Client: The site has a helix glutamate with a whole antibody loop gathered around it. What are we looking at?

Consultant: A DUF4440 domain-containing protein from a Rhodospirillaceae bacterium, paired with an antibody Fv. All structures and binding outcomes here are computed, not measured.

Client: The target sequence is: MSERDAVLFCNDAFYAAFAGRDVDAMESLWAKVDDVSVIHPGWEPLFGRDAVIESWVGILSNENSPAIECRAARAVVRGESATVVCFEEIEGNFLVATNLFVKQDGAWRMTHHQAAPTSGRPSPEDQDQPPSIN

The starting Fv is: VH: EVKLVESGGGLVAPGGSLKLSCAASGFTFKRSAMSWVRQTPEKRLEWVAYISHGGYLIYYPDTVKGRFTISRDNAKNTLYLQMSSLKSEDTAIYYCIRQDFDKSYWGQGTTLTVSS VL: DVLMTQTPLSLPVSLGDQASISCRSSQTLFPFYGMLLLEWYLQKPGQSPKLLIYRASNRFSGVPDRFSGSGSGTDFTLKISRVEAEDLGVYYCFQHTQFPATFGGGTKLEIK

Folding the sequences together gives this model.
Amino acid sequence: MSERDAVLFCNDAFYAAFAGRDVDAMESLWAKVDDVSVIHPGWEPLFGRDAVIESWVGILSNENSPAIECRAARAVVRGESATVVCFEEIEGNFLVATNLFVKQDGAWRMTHHQAAPTSGRPSPEDQDQPPSIN
Amino acid sequence: EVKLVESGGGLVAPGGSLKLSCAASGFTFKRSAMSWVRQTPEKRLEWVAYISHGGYLIYYPDTVKGRFTISRDNAKNTLYLQMSSLKSEDTAIYYCIRQDFDKSYWGQGTTLTVSS
Amino acid sequence: DVLMTQTPLSLPVSLGDQASISCRSSQTLFPFYGMLLLEWYLQKPGQSPKLLIYRASNRFSGVPDRFSGSGSGTDFTLKISRVEAEDLGVYYCFQHTQFPATFGGGTKLEIK
């Protein structure tokens, strides 16, 4: 498994934890360091592992959390750091996300999540194809 | 059934201080974000404080920032609002709110009057 | 800050009429992880505000189906298909997609 594939697997696990309302899985996906952060749409940035995990506990404890599907994910690996950019589909609407990872004890762990509104959307063909290398 | 009961309102001189309390029941308080919202005599509704379930995330609007402090005691299922440097503009009914991402639950309110 | 502007300020109706109340935001309200956090409240005299509609279009438990909410972006609407006497009072919209969370100025529904 390439490092790019390992990062994309971790990125998929993040969206699976979100969709499943799996607080324990979400907490395990985030790096065990204090220099993590998250930017939720419309909120100020959150810094520190306690604040980040607390925000996910609140969001995932909502019984009406909609399913989020990650679409057209592209990973770039630079040593022991990685960036994934993807679309997030929610009931036919899209956000764009940036997810940052570091390799920690041989496993990729999330250090940053940011989602923002977009007018763009992936094409159906882009969702089933490997990322373009340009 | 979600139940929120505010207390601690009263009459205070300008520049004074007062602490409001809200007793919560009928839900898992330690897993819920909470807010305070006030309604002025002109019937305008204003959000004045938010606290996350663990207390790591706290927000205020500029109108009260530095004067109001929201806090919670998860062992006692109680939300607090400490108010200081009170102004006549702070006169309002203050509501305790369980503010979930998809719903909001309101108490019955407690009245603060700031008058000389 | 997101300004929420309600129109009309006062809406006189006859019982049985359809009523429509508008709420417009100064900025686009984007869904928070698929949840458009826009609510409608009714406040009757001497009572606290009561939730009618959450997530722009979902009726709260016990709210009659004559109430409906709709809208996205900057334009949101509450409709009452047949006004009853128990529907009279002041209606507020509320957004909490962005801090600071903000309310509309209110719309009084009253008998003409």
């Amino acid at each position: 498994m390439s490092e790019r594939d390992a990062v994309l697997f971790c990125n998929d696990a993040f969206y699976a934890a979100f969709a499943g309302r799996d607080v324990d899985a979400m907490e395990s996906l985030w790096a065990k360091v204090d220099d993590v952060s998250v930017i939720h749409p419309g909120w100020e940035p959150l810094f520190g592992r306690d604040a980040v995990i607390e925000s996910w506990v609140g969001i995932l404890s909502n019984e009406n959390s909609p399913a989020i599907e990650c679409r057209a994910a592209r990973a770039v690996v630079r040593g022991e750091s990685a960036t994934v950019v993807c679309f997030e589909e929610i009931e036919g609407n899209f956000l764009v996300a940036t997810n940052l990872f570091v390799k920690q004890d041989g496993a990729w762990r999330m250090t940053h999540h940011q989602a923002a509104p977009t007018s763009g959307r992936p094409s159906p063909e882009d969702q089933d194809q490997p990322p373009s290398i340009n | 059934e979600v139940k929120l009961v505010e207390s601690g309102g009263g009459l205070v001189a300008p520049g004074g201080s007062l602490k409001l309390s809200c007793a919560a029941s009928g839900f898992t308080f330690k897993r819920s974000a909470m807010s305070w919202v006030r309604q002025t005599p002109e019937k305008r509704l204003e959000w004045v404080a938010y606290i996350s379930h663990g207390g790591y995330l706290i927000y205020y609007p500029d109108t009260v920032k530095g004067r109001f402090t929201i806090s919670r005691d998860n062992a006692k299922n109680t939300l607090y609002l400490q108010m200081s440097s009170l102004k006549s503009e702070d006169t309002a009914i203050y509501y305790c709110i369980r503010q979930d991402f998809d719903k909001s639950y309101w108490g019955q309110g407690t009245t603060l009057t700031v008058s000389s | 800050d997101v300004l929420m502007t309600q129109t009309p300020l006062s809406l006189p109706v006859s019982l049985g009429d359809q009523a429509s109340i508008s709420c417009r935001s100064s900025q686009t309200l984007f869904p928070f992880y698929g949840m458009l956090l826009l609510e409608w409240y009714l406040q009757k005299p001497g009572q606290s505000p009561k939730l009618l509609i959450y997530r722009a279009s979902n009726r709260f438990s016990g709210v009659p189906d004559r109430f409906s909410g709709s809208g996205s972006g900057t334009d949101f609407t509450l409709k009452i298909s047949r006004v009853e006497a128990e529907d009279l009072g002041v209606y507020y919209c509320f957004q909490h997609t962005q801090f600071p969370a903000t309310f509309g100025g209110g719309t009084k529904l009253e008998i003409k």

Consultant: Numbering is sequential along each chain. Binder residues carry VH or VL; the rest are the target's. That glutamate is Glu54, held by CDR-H2, while CDR-L1 aromatics lie around His40 and Trp43. Each trial is compared with the parent, the best design so far.

Client: If we make VH Asp102Trp, do we lose affinity?

Consultant: Yes, predicted affinity falls. In CDR-H3, the aspartate touches Asn62 and hydrogen-bonds to Asn64. Tryptophan yields no reliable pose; this polar loop may suit a small acceptor better than a bulky ring.

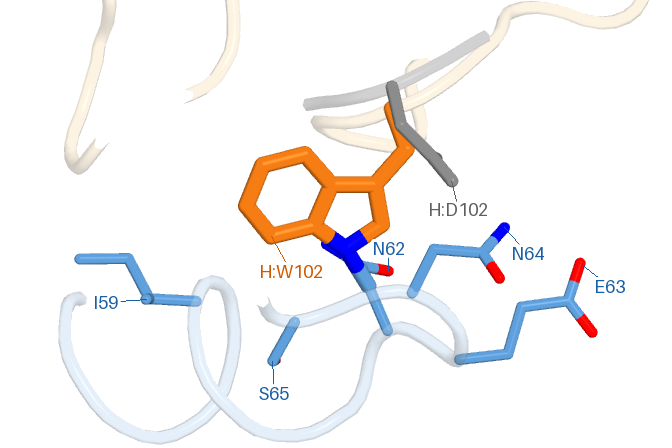
VH Asp102Trp near Asn62 and Asn64, with the old side chain gray, the new one orange and target residues blue. Only one of the repeated predictions is pictured each time, with dashes for its possible hydrogen bonds; some don't hold up in repeat predictions, and the text doesn't count them.

Client: Rate VH Asp102Tyr with VL Gly34Val as positive, negative or null for affinity.

Consultant: Negative, most likely. Another aromatic replaces the Asn64 partner, and valine adds bulk where CDR-L1 grazes Pro66 and Ile90. The pose is uncertain, and either change could be responsible.

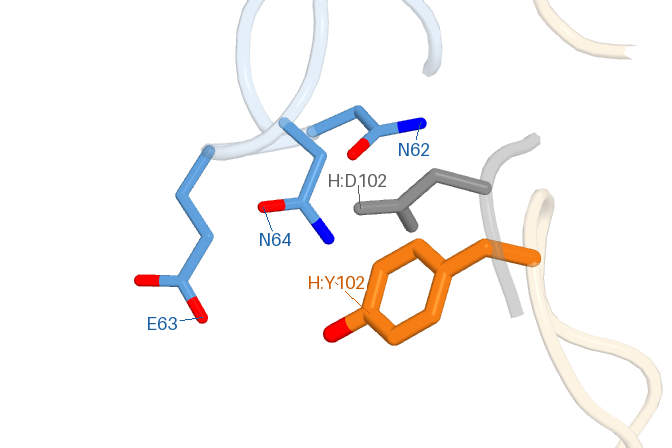
VH Asp102Tyr beside Asn62, Glu63 and Asn64.

Client: Is VH Tyr59His deleterious to binding?

Consultant: Yes, it is predicted to be. This CDR-H2 tyrosine rests against Trp43 and Glu44. Histidine gives no dependable pose, perhaps because its smaller, more polar ring covers them poorly.

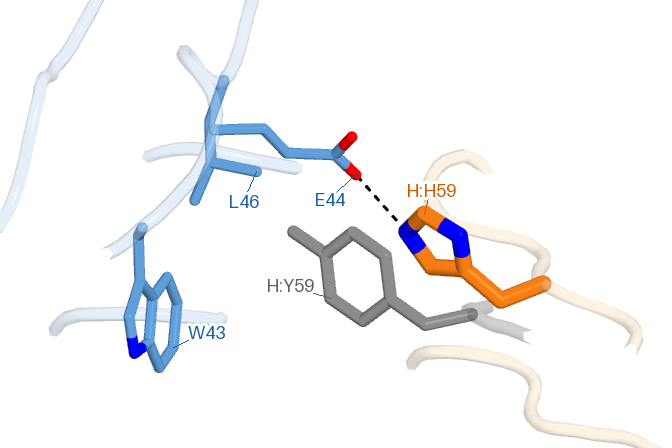
VH Tyr59His with Trp43, Glu44 and Leu46.

Client: What's the likely effect of VL Arg55Asn?

Consultant: Likely a loss in binding. The arginine reaches from CDR-L2 to hydrogen-bond with the Asn64 backbone. Asparagine may be too short, though its complex is too uncertain to show that.

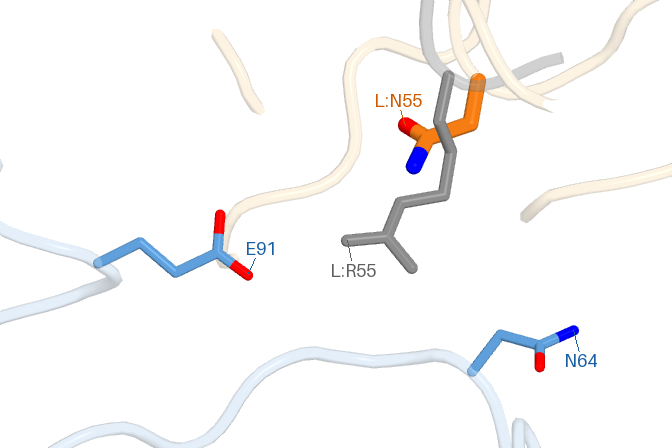
VL Arg55Asn with Asn64 and Glu91.

Client: Is the VH Gly55Phe variant predicted to bind more weakly than the parent, or more strongly?

Consultant: More weakly, according to the predictions. The glycine's backbone hydrogen-bonds to Glu54, and a side chain may disturb that turn. No trustworthy pose emerges.

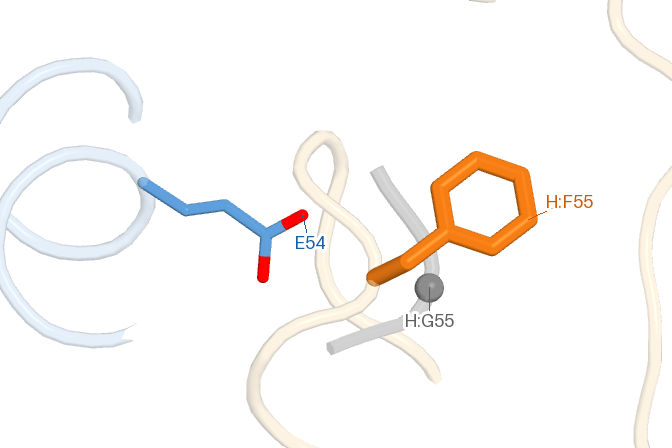
VH Gly55Phe near Glu54, with the variant laid onto the parent's pose.

Client: Gain, loss or no change from VH Leu57Ile?

Consultant: A large predicted gain. Leucine contacts Leu46, whereas isoleucine also reaches Trp43, Ala51 and Ser55. Branching nearer the backbone seems to fit this largely hydrophobic patch, outweighing the loss of VH Gly55's bond to Glu54. This becomes the parent.

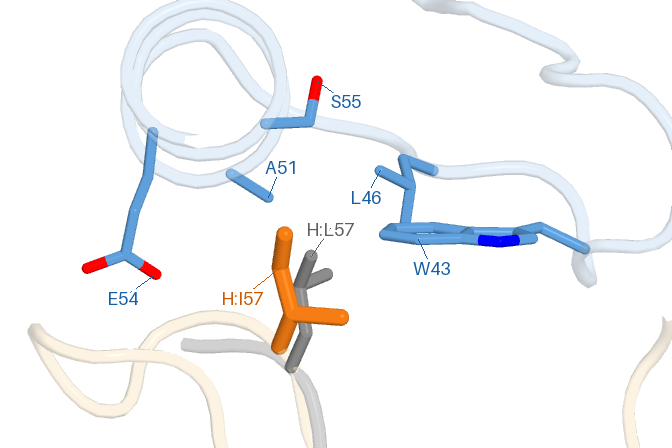
VH Leu57Ile among Trp43, Leu46, Ala51, Glu54 and Ser55.

Client: If we make VL Ala101His, do we lose affinity?

Consultant: No, we are predicted to gain it. Neither residue at this CDR-L3 position steadily touches the target. VH Gly55 regains its bond to Glu54, so the effect may be indirect, but the contacts don't explain how. The histidine is carried forward.

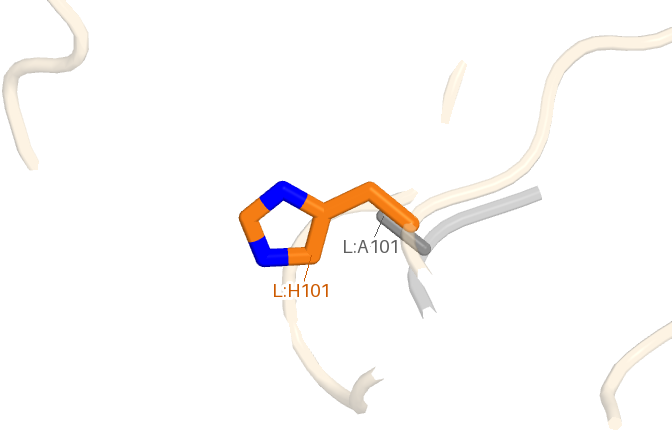
VL Ala101His, with no target residue close enough to draw.

Client: How would you rate VH Gly55Asp for affinity?

Consultant: Negative, most likely. The backbone bond to Glu54 gives way to a glancing contact, and VH Ser52 no longer nestles against that glutamate. Charge repulsion may contribute, but phenylalanine also fares worse, suggesting the turn prefers glycine.

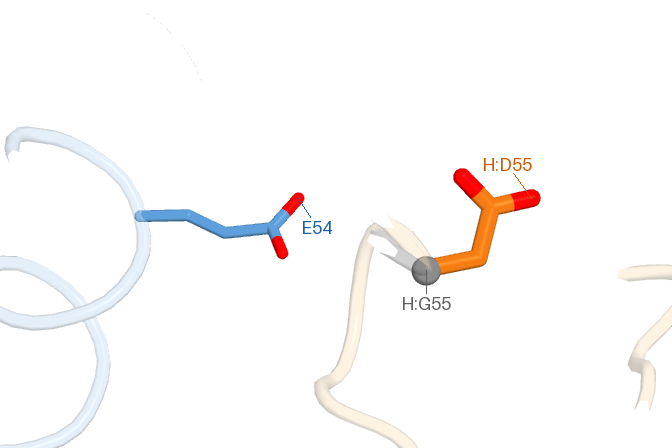
VH Gly55Asp beside Glu54.

Client: Is the reversion VH Ile57Leu deleterious?

Consultant: Yes, strongly so in the predictions. Leucine keeps Trp43, Leu46 and Ser55 and adds a backbone bond to Glu54, but loses Ala51. VH Tyr59 also loses its hold on Trp43 and Glu44, so isoleucine may help seat that neighbor.

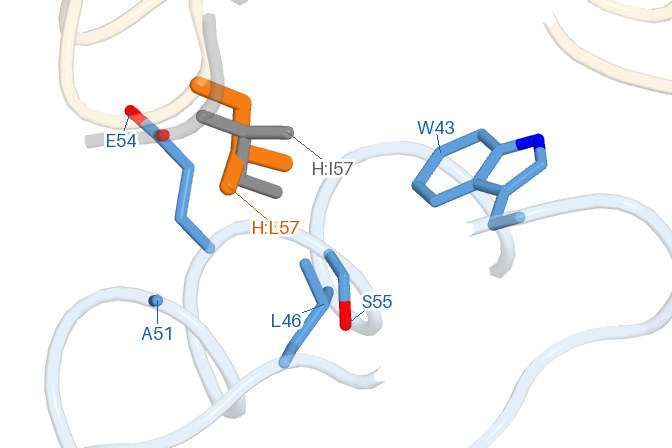
VH Ile57Leu among Trp43, Leu46, Ala51, Glu54 and Ser55.

Client: What's the likely effect of VH Tyr56Ser with VL Tyr33Glu?

Consultant: Likely a loss in binding. Serine keeps the tyrosine's contacts with Asp50, Ala51 and Glu54, adding a hydrogen bond to Glu54. The new glutamate still bonds to His40, but gives up Pro41 and Ile68 and puts negative charge near Glu88, in a largely hydrophobic pocket. VH Ser52 also loses packing with Glu54, and VL Phe32 with Pro41. The buried charge is suspect, but neither change is isolated.

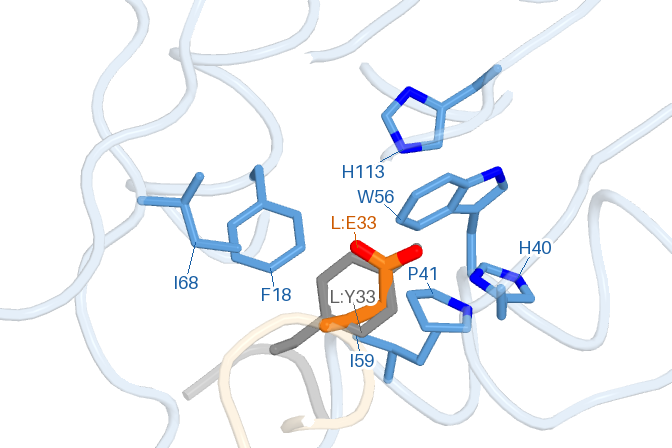
VL Tyr33Glu among Phe18, His40, Pro41, Trp56, Ile59 and Ile68.

Client: Would the VL Arg55Ser variant be expected to bind more weakly or more strongly than the parent?

Consultant: The prediction is for weaker binding. Arginine lies along Asn64 and bonds to its backbone; serine makes no lasting contact. Together with the asparagine result, this suggests reach matters.

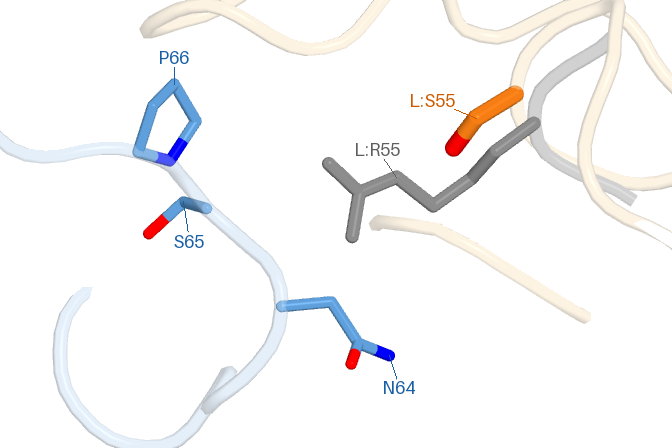
VL Arg55Ser with Asn64, Ser65 and Pro66.

Client: Gain, loss or no change from VL Gly34Ser?

Consultant: A predicted loss. Glycine only brushes Pro66 and Ile90, while serine presses against both and hydrogen-bonds to Glu91. Those added contacts don't explain the result; the loop may need glycine's backbone freedom.

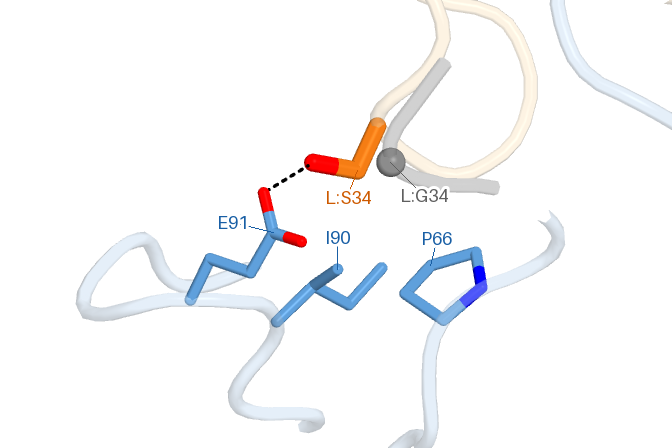
VL Gly34Ser with Pro66, Ile90 and Glu91.

Client: If we make VH His53Phe with VH Ile57Leu, do we lose affinity?

Consultant: Yes, predicted affinity falls sharply. In the parent, histidine meets Glu54 and Val57, and isoleucine fills the patch by Leu46. The variant has no reliable pose. Leucine alone is already very costly, so this says little about phenylalanine.

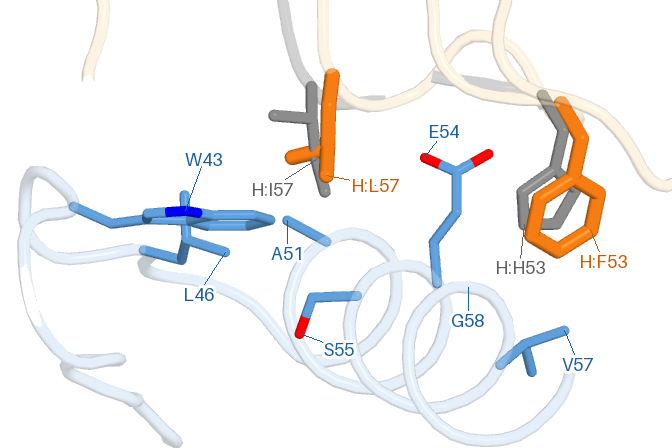
VH Ile57Leu and VH His53Phe with Trp43, Leu46, Glu54 and Val57.

Client: How would you rate VL Phe32Tyr for affinity?

Consultant: Strongly negative, most likely. Phenylalanine sits among His40, Pro41, Trp43 and Ile59. Tyrosine loses Pro41, and VH Tyr59 slips off Trp43. The added hydroxyl probably fits this snug site poorly.

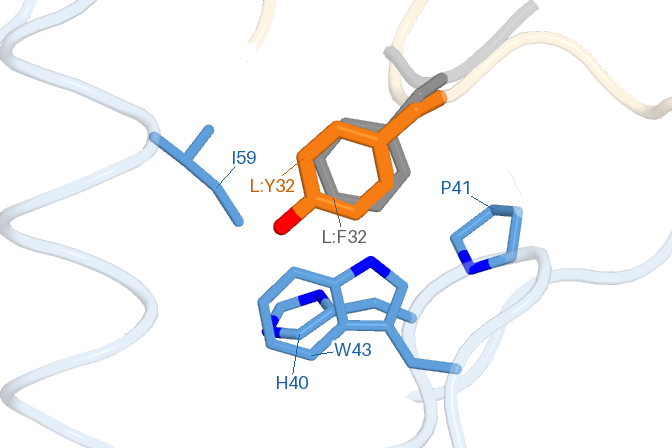
VL Phe32Tyr among His40, Pro41, Trp43 and Ile59.

Client: Is VH His53Phe with VH Gly54Lys deleterious to binding?

Consultant: No, the pair is predicted to be advantageous. Phenylalanine retains the Glu54 and Val57 contacts and adds a backbone bond to Glu54. Lysine keeps glycine's backbone bond and also lies against Glu54, where positive charge may help. Farther away, VH Phe101 gains a backbone bond to Asn62, VL Met35 reaches Asn64, and VL Arg55 now bonds to the Asn64 side chain. Neither change can take sole credit, and both are kept.

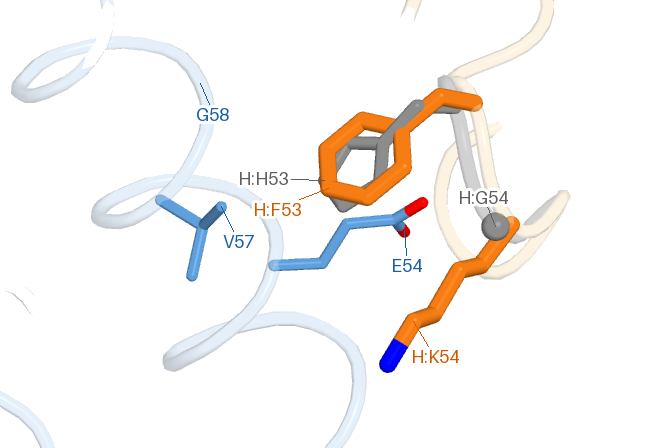
VH His53Phe and VH Gly54Lys with Glu54, Val57 and Gly58.

Client: Which design is best overall?

Consultant: That one, combining VH His53Phe, VH Gly54Lys, VH Leu57Ile and VL Ala101His. Its modelled interface is confident, and it is predicted to bind far better than the start.

Its sequence is: VH: EVKLVESGGGLVAPGGSLKLSCAASGFTFKRSAMSWVRQTPEKRLEWVAYISFKGYIIYYPDTVKGRFTISRDNAKNTLYLQMSSLKSEDTAIYYCIRQDFDKSYWGQGTTLTVSS VL: DVLMTQTPLSLPVSLGDQASISCRSSQTLFPFYGMLLLEWYLQKPGQSPKLLIYRASNRFSGVPDRFSGSGSGTDFTLKISRVEAEDLGVYYCFQHTQFPHTFGGGTKLEIK

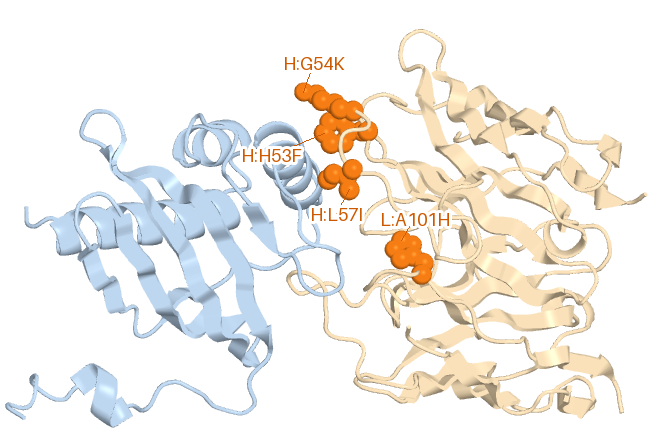
The whole final complex, with the target pale blue, the binder pale orange and side chains differing from the start as orange spheres.

Client: What does this target want from a binder?

Consultant: The predictions favor a CDR-H2 that surrounds Glu54 with hydrogen bonds, mostly from its backbone, with VH Gly55 intact and VH Phe53 and VH Lys54 as a pair. Around Trp43 they favor closely fitted side chains: beta-branched VH Ile57, aromatic VH Tyr59 and hydroxyl-free VL Phe32. VL Tyr33 appears to suit the pocket by His40, and Asn64 takes polar partners, short VH Asp102 and long VL Arg55. VL His101 helps without steady contact.

They argue against leucine at VH 57, side chains at VH 55 or VL 34, short residues at VL 55, bulky rings at VH 102 and, less certainly, negative charge at VL 33.